User: The target is a DUF2190 family protein from a Chloroflexota bacterium: MAALSGQKTVTTAGTAEALGSVNVQGPLMVKALTTNTGLAYIGNDGAGDVASTNGLPLLAGDVVVFDWVGNLASIMVDVAVDGEGVAWIVLDL

The starting design is an 87-residue minibinder: DSEKEVKEIKKIYLEEKEEGKEALKKGEAVIKPVKINGKRYFPTFIMSNKKNPTLVMLVDKSKKYIEEAVKSVGIKKIKFDDKEYLQ

Backbone model:
Amino acid sequence: MAALSGQKTVTTAGTAEALGSVNVQGPLMVKALTTNTGLAYIGNDGAGDVASTNGLPLLAGDVVVFDWVGNLASIMVDVAVDGEGVAWIVLDL
Amino acid sequence: DSEKEVKEIKKIYLEEKEEGKEALKKGEAVIKPVKINGKRYFPTFIMSNKKNPTLVMLVDKSKKYIEEAVKSVGIKKIKFDDKEYLQ
């Protein structure tokens, strides 16, 4: 079975959006899109599924690995440039 | 993302997370650069609210950029360990 994956773009820079609505219950890789020209930011809204880059922004192609994510809705994404974003893939560690 | 990149990053996470966790207890980062598909990755473990640290892979950055980024999240001492990974 192919791994679950997707992309997320943020329409308006400065207005964070949830990464998605998929229930992952496992490890997750997130990569700033290679087409980005500005920074991407990944954080969380705190509610039990805590994952963040701890304030470390990502340039195009930079990657973060979270050891466990419940639902993608717990991860917030923002960008410096309208319409930029990230790709994500569920891992099997 | 290429299948090779994903596989190599998973391997790095599994092999290095315990050393990364121990270094973070001391406010330190040990960064062992690795080349994957022609790009130079700087694997960096940072603190998380969870049991295991989060791995950030900054790509094709200068060491100065890496040092500034990592210090901005509270890490006080950084060591680059190039020779152990470039054989």
């Amino acid at each position: 079975m192919a791994a679950l994956s997707g992309q997320k773009t943020v329409t308006t820079a400065g207005t964070a959006e949830a990464l998605g609505s998929v229930n992952v219950q496992g490890p997750l890789m997130v990569k700033a899109l290679t087409t980005n020209t500005g920074l991407a930011y990944i954080g969380n809204d705190g509610a039990g599924d805590v994952a963040s880059t701890n304030g470390l922004p990502l340039l195009a192609g930079d990657v973060v690995v979270f050891d466990w994510v419940g639902n993608l809705a717990s991860i917030m994404v923002d960008v410096a440039v309208d319409g930029e974003g990230v790709a994500w893939i569920v891992l099997d560690l | 993302d290429s299948e090779k990149e994903v596989k190599e990053i998973k391997k790095i996470y599994l092999e290095e997370k315990e050393e990364g966790k121990e270094a973070l207890k001391k406010g330190e980062a040990v960064i062992k650069p690795v080349k994957i598909n022609g790009k130079r990755y700087f694997p960096t473990f940072i603190m998380s609210n969870k049991k295991n640290p989060t791995l950030v892979m900054l790509v094709d950055k200068s060491k100065k950029y890496i040092e500034e980024a990592v210090k901005s999240v509270g890490i006080k001492k950084i060591k680059f360990d190039d020779k152990e990974y470039l054989q």

Where do they meet?

Expert: Every structure and binding effect here is computed, not measured. The binder's fourth strand pairs with a target strand, its Leu55 and Met57 making backbone hydrogen bonds to target Val65 and Val63. Its first helix covers target Met29, Val63, Val65, Leu91 and Leu93, while its second reaches target Leu56 and Leu59. Each trial is compared with the working design, meaning the best so far.

User: What do E5K and L58R do?

Expert: They are predicted to destabilize the complex severely. Binder Glu5 originally forms a salt bridge with target Lys31, and binder Leu58 lies against target Asp62. Repulsion between lysines may contribute, but the variant cannot be placed reliably, so its contacts are unknown.

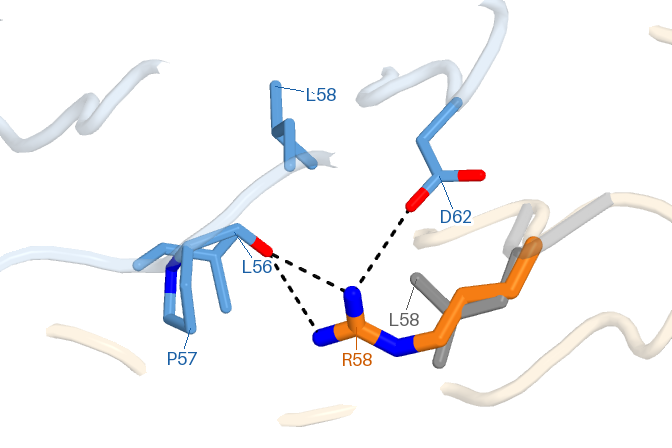
L58R near target Leu56, Pro57, Leu58 and Asp62, with the old side chain gray, the new orange and target residues blue. In every panel, a dashed line is a polar contact in that particular model; only those that persist from model to model count as bonds in the text.

User: And D1Q?

Expert: Predicted affinity holds steady, and the working design stays. Neither aspartate nor glutamine at the binder's tip makes lasting contact with the target.

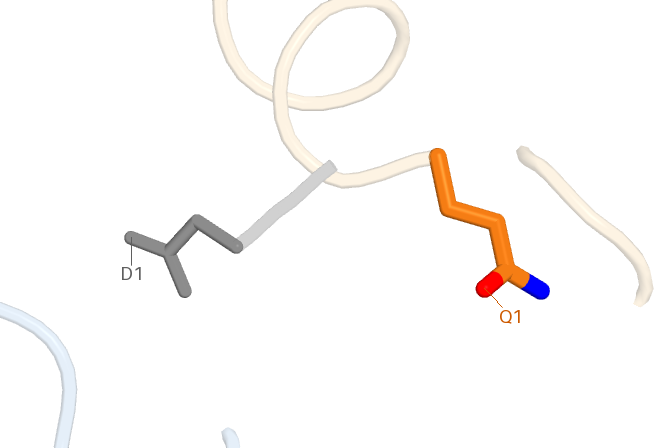
D1Q, old binder overlaid on the new pose, with no target residue close enough to draw.

User: What about D60M?

Expert: The modelled interaction gets stronger, making this the working design. Binder Asp60, on the fourth strand, has no steady partner, whereas methionine rests against target Leu58 and Asp62. Removing a negative charge near that aspartate plausibly helps alongside the packing. The binder also shifts: its Leu55 now pairs with target Asp67, which binder Asn52 releases.

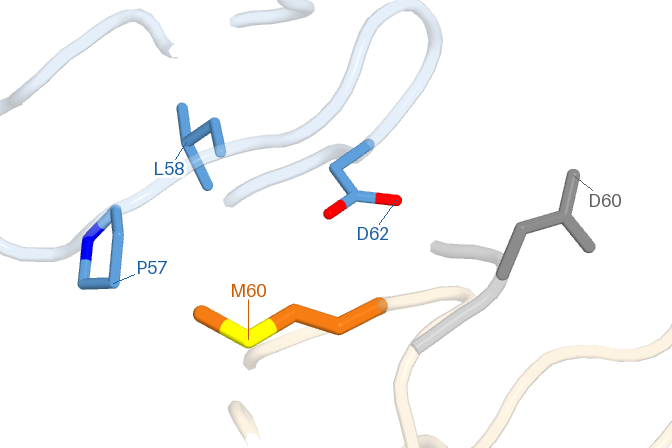
D60M near target Pro57, Leu58 and Asp62, old binder overlaid on the new pose.

User: How does M57F fare?

Expert: The replacement is predicted to be tolerated, without gain, and is not kept. Both residues touch target Val65 and bond to its backbone, suggesting that either hydrophobic side chain serves.

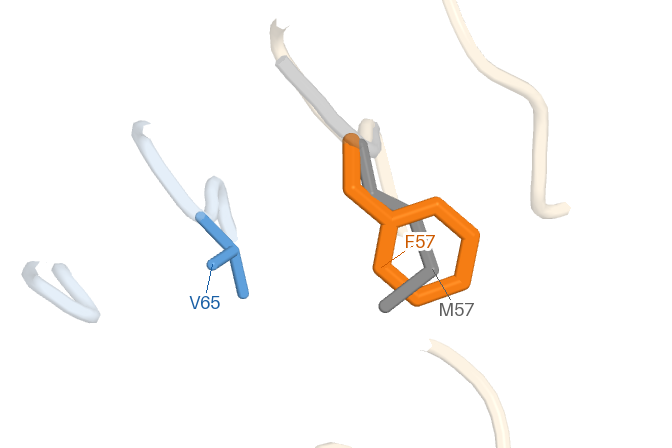
M57F beside target Val65.

User: What happens with Y41L, T54V and L55E?

Expert: Predicted affinity falls sharply. On the binder's pairing strand, position 55 loses its backbone bond to target Asp67, and position 54 leaves target Trp68. Binder position 41 gives up a faint contact with target Gly61 and Asp62. Glutamate beside aspartate may disrupt the pairing, though this trial cannot isolate that.

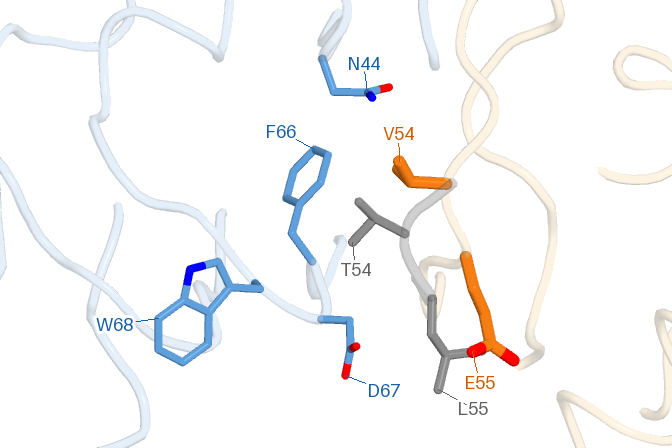
L55E and T54V near target Asn44, Phe66, Asp67 and Trp68.

User: And N49G with L58I?

Expert: The pair is predicted to stabilize the complex and is carried forward. Binder Asn49 bonds to the backbone of target Asn44; glycine bonds to that residue through its own backbone. Binder Ser48, Lys50 and Lys51 add backbone bonds to target Asn44 or Asp45, while binder Ile58 only grazes target Val64, where leucine packs. Glycine's flexibility may let the loop settle, but neither replacement is tested alone.

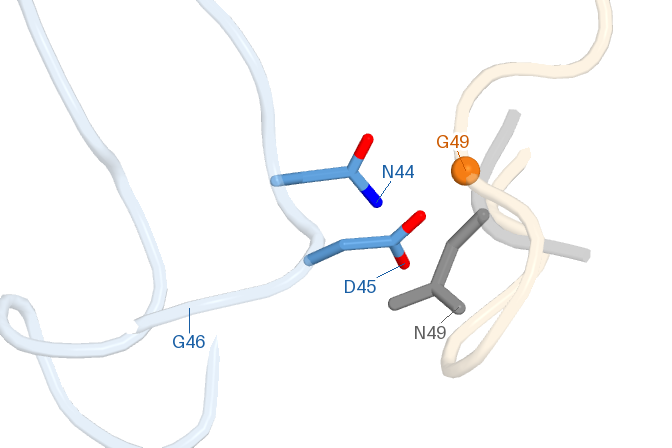
N49G beside target Asn44, Asp45 and Gly46.

User: What do Y13H and T54P give?

Expert: The modelled interaction gets much weaker. In the binder's first helix, Tyr13 touches target Val65, Asp67 and Leu93 and hydrogen-bonds to the aspartate; histidine retains only Val65. Proline removes binder Thr54's bond to target Asn44 and may distort the strand. Either change could be responsible.

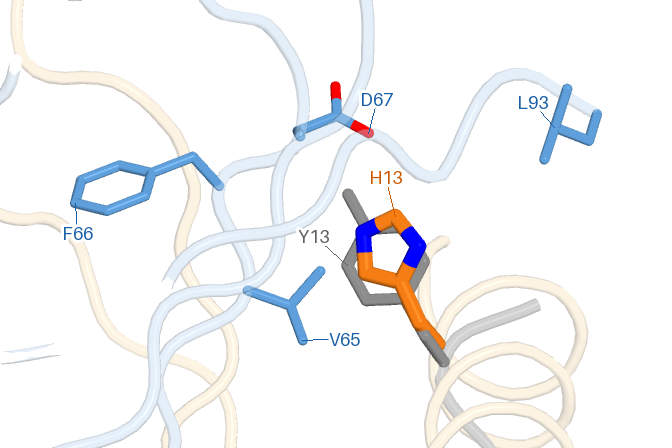
Y13H near target Val65, Phe66, Asp67 and Leu93.

User: How about L14R and K61R?

Expert: Predicted affinity is about level, so neither is adopted. Binder Arg14 only brushes target Leu93, against which leucine packs. Binder Arg61 keeps lysine's backbone bond to target Asp62 but loses the bond to target Ala60. New packing on target Val64 and Phe66 may compensate.

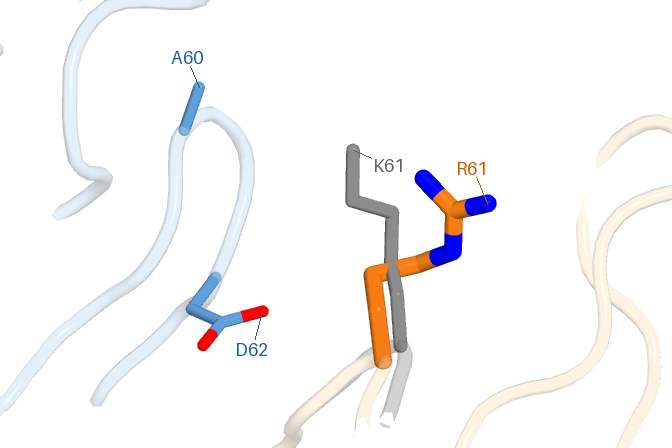
K61R beside target Ala60 and Asp62.

User: What of K10N, K51R and I58M?

Expert: Together they are predicted to be damaging. Binder Arg51 adds bonds to the backbone of target Asp45 and Ala47, and binder Met58 sits more firmly on target Leu56 and Val64. However, binder Asn10 loses lysine's hold on target Asp92 and Leu93, and binder Leu14 also leaves that leucine. The helix's losses may outweigh the gains.

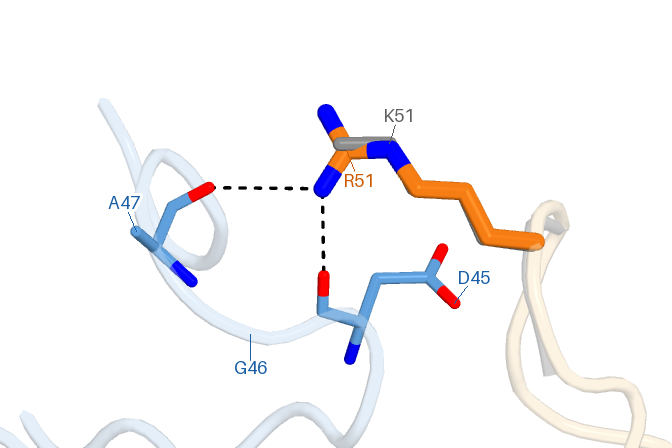
K51R near target Asp45, Gly46 and Ala47.

User: And G49T alone?

Expert: Predicted affinity falls. Threonine loses glycine's backbone bond to target Asn44 and only skims target Asp45, while binder Ser48, Lys50 and Asn52 also lose backbone bonds there. A branched side chain probably resists the loop shape that glycine allows.

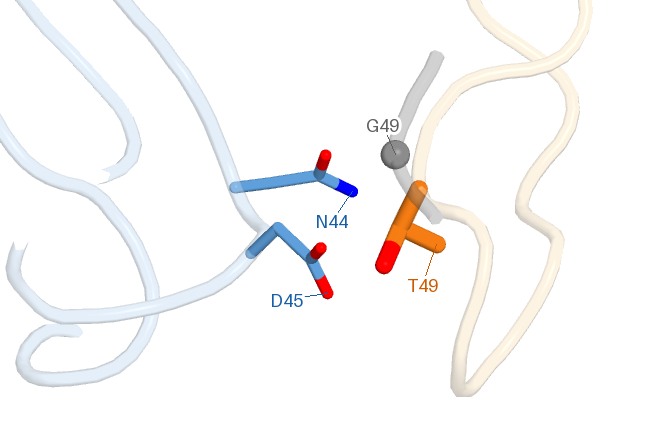
G49T beside target Asn44 and Asp45.

User: What follows from K17R, K50S and L55W?

Expert: The modelled interaction gets weaker. Binder Arg17 preserves the salt bridge to target Asp67, binder Trp55 keeps the backbone pairing there and adds packing, and binder Ser50 adds a bond to target Asp45. Binder Met60 leaves target Leu56, but the contacts do not clearly explain the decline.

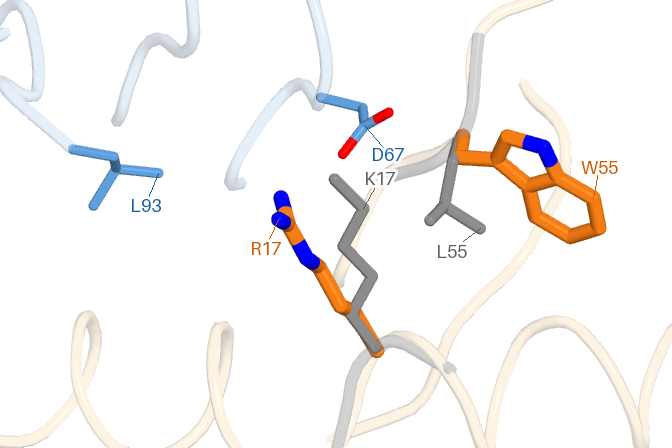
L55W and K17R near target Asp67 and Leu93.

User: What does T54I do?

Expert: It is predicted to be tolerated, leaving the working design as it is. Isoleucine trades threonine's hydrogen bond to target Asn44 for packing on target Asn44 and Phe66, and binder Gly49 loses its backbone bond. The changes appear to balance.

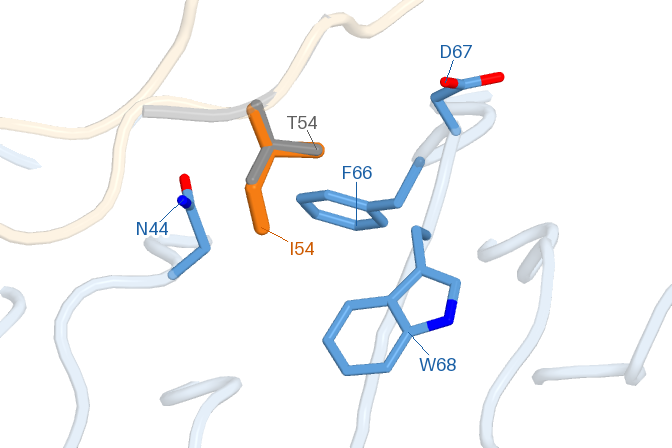
T54I near target Asn44, Phe66, Asp67 and Trp68.

User: And L14F, V56E and M57I?

Expert: These are predicted to destabilize the complex greatly. Each position keeps its partners, but the pose moves: binder Ser48 and Gly49 lose backbone bonds to target Asn44, and binder Lys10 leaves target Leu93. Placing charged Glu56 against the target's hydrophobic Val64 and Phe66 is a plausible cause, though not an isolated one.

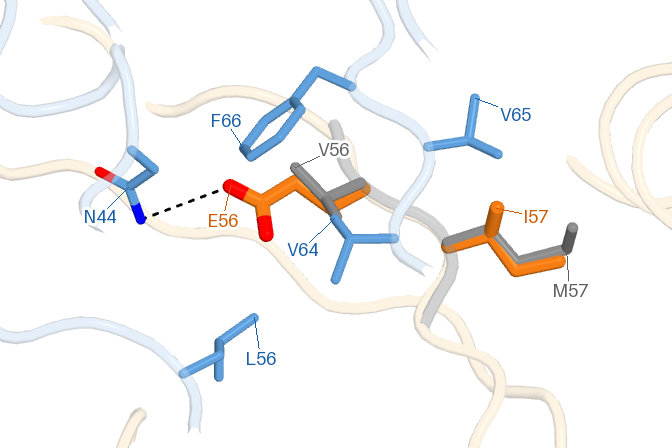
V56E and M57I near target Asn44, Leu56, Val64, Val65 and Phe66.

User: How does V59S fare?

Expert: Predicted affinity falls steeply. Binder Val59 packs against target Val63 and pairs with its backbone; serine does neither, bonding to target Asp62 instead. Valine's nonpolar bulk and preference for strands probably secure this end of the pairing.

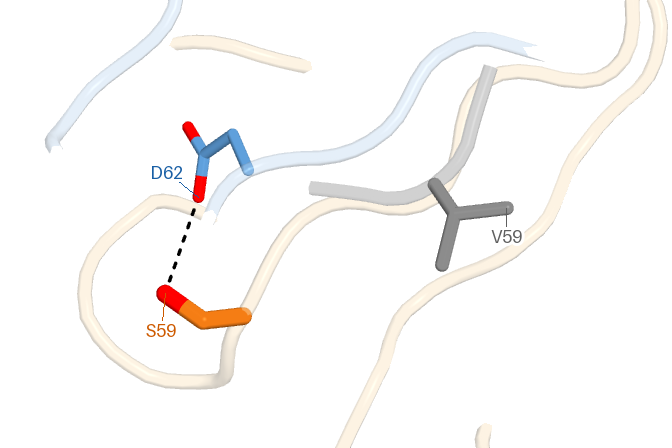
V59S beside target Asp62, old binder overlaid on the new pose.

User: What about Y65M?

Expert: The modelled interaction is essentially unchanged, so tyrosine stays. From the binder's second helix, both side chains cover target Leu39 and Leu59, and methionine also reaches target Pro57. The aromatic ring seems dispensable.

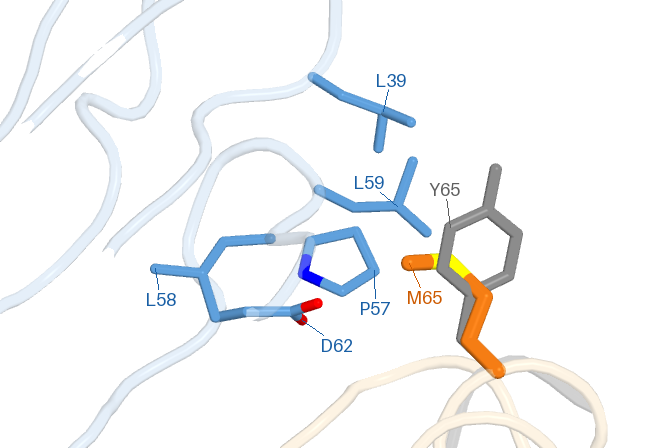
Y65M near target Leu39, Pro57, Leu58, Leu59 and Asp62.

User: And V6I, S48L and Y65L?

Expert: Predicted affinity rises, and all three enter the working design. Binder Leu48 keeps the backbone bond to target Asn44 and exchanges serine's side-chain bond for packing on target Asn44 and Phe66. Binder Ile6 still touches target Met29, while binder Leu65 swaps target Leu39 for Pro57 and retains Leu59. Covering the phenylalanine may help, but the credit belongs to the set.

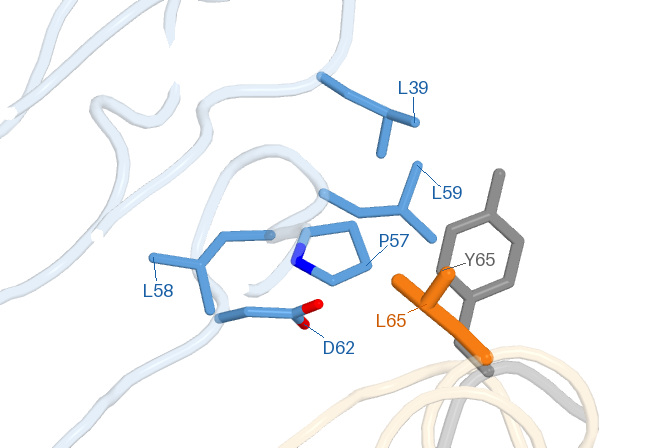
Y65L near target Leu39, Pro57, Leu58, Leu59 and Asp62.

User: What do L48E and L65Y do?

Expert: They are predicted to be damaging and are not kept. Binder Glu48 holds the backbone bond but loses leucine's packing on target Asn44 and Phe66, while binder Tyr65 returns from target Pro57 to Leu39. This fits a nonpolar preference at position 48, although the tyrosine may contribute too.

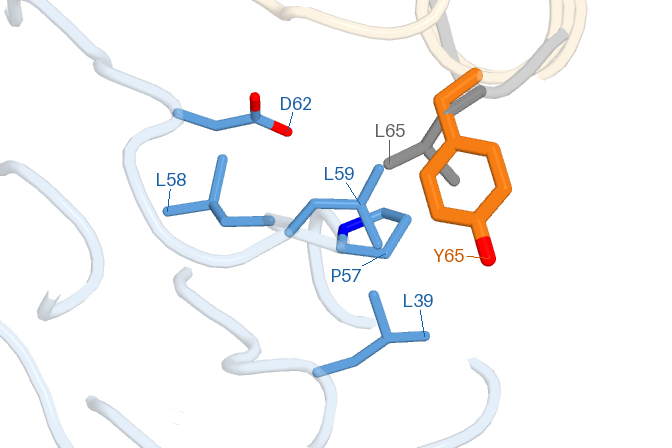
L65Y near target Leu39, Pro57, Leu58, Leu59 and Asp62.

User: Which design comes out best overall?

Expert: The one carrying V6I, S48L, N49G, L58I, D60M and Y65L, whose modelled interaction is far stronger than the starting design's: DSEKEIKEIKKIYLEEKEEGKEALKKGEAVIKPVKINGKRYFPTFIMLGKKNPTLVMIVMKSKKLIEEAVKSVGIKKIKFDDKEYLQ

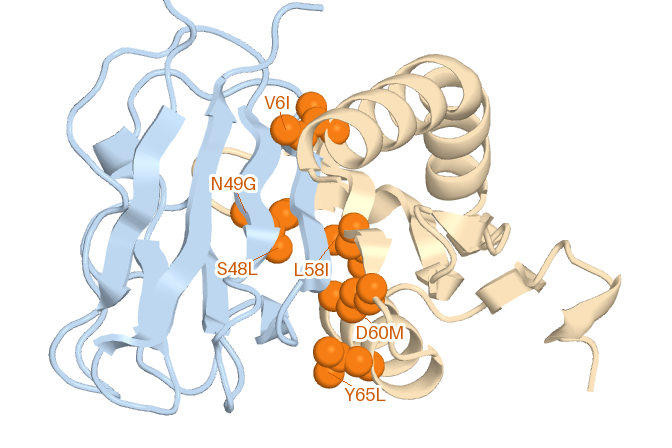
The final complex, target pale blue and binder pale orange, with side chains that differ from the start as orange spheres.

User: What does this target want from a binder?

Expert: The predictions favor a hydrophobic strand whose positions 55, 57 and 59 pair with target Asp67, Val65 and Val63. Valine suits binder positions 56 and 59, methionine or phenylalanine suits 57, and methionine is preferred to aspartate at 60. Beside that strand, they favor binder Gly49 in a loop offering its backbone to target Asn44 and Asp45.

With less certainty, since the evidence comes mostly from combined replacements, they favor binder Leu48 over target Phe66 and a hydrophobic position 65 against target Leu59. In the first helix, they favor keeping Glu5 opposite target Lys31, with Lys10 and Tyr13 reaching target Leu93.

The clearest things to avoid are serine at binder position 59 and threonine at 49. Glutamate at 48, 55 or 56, proline at 54 and lysine at 5 are also suspect, though each appears only alongside other changes.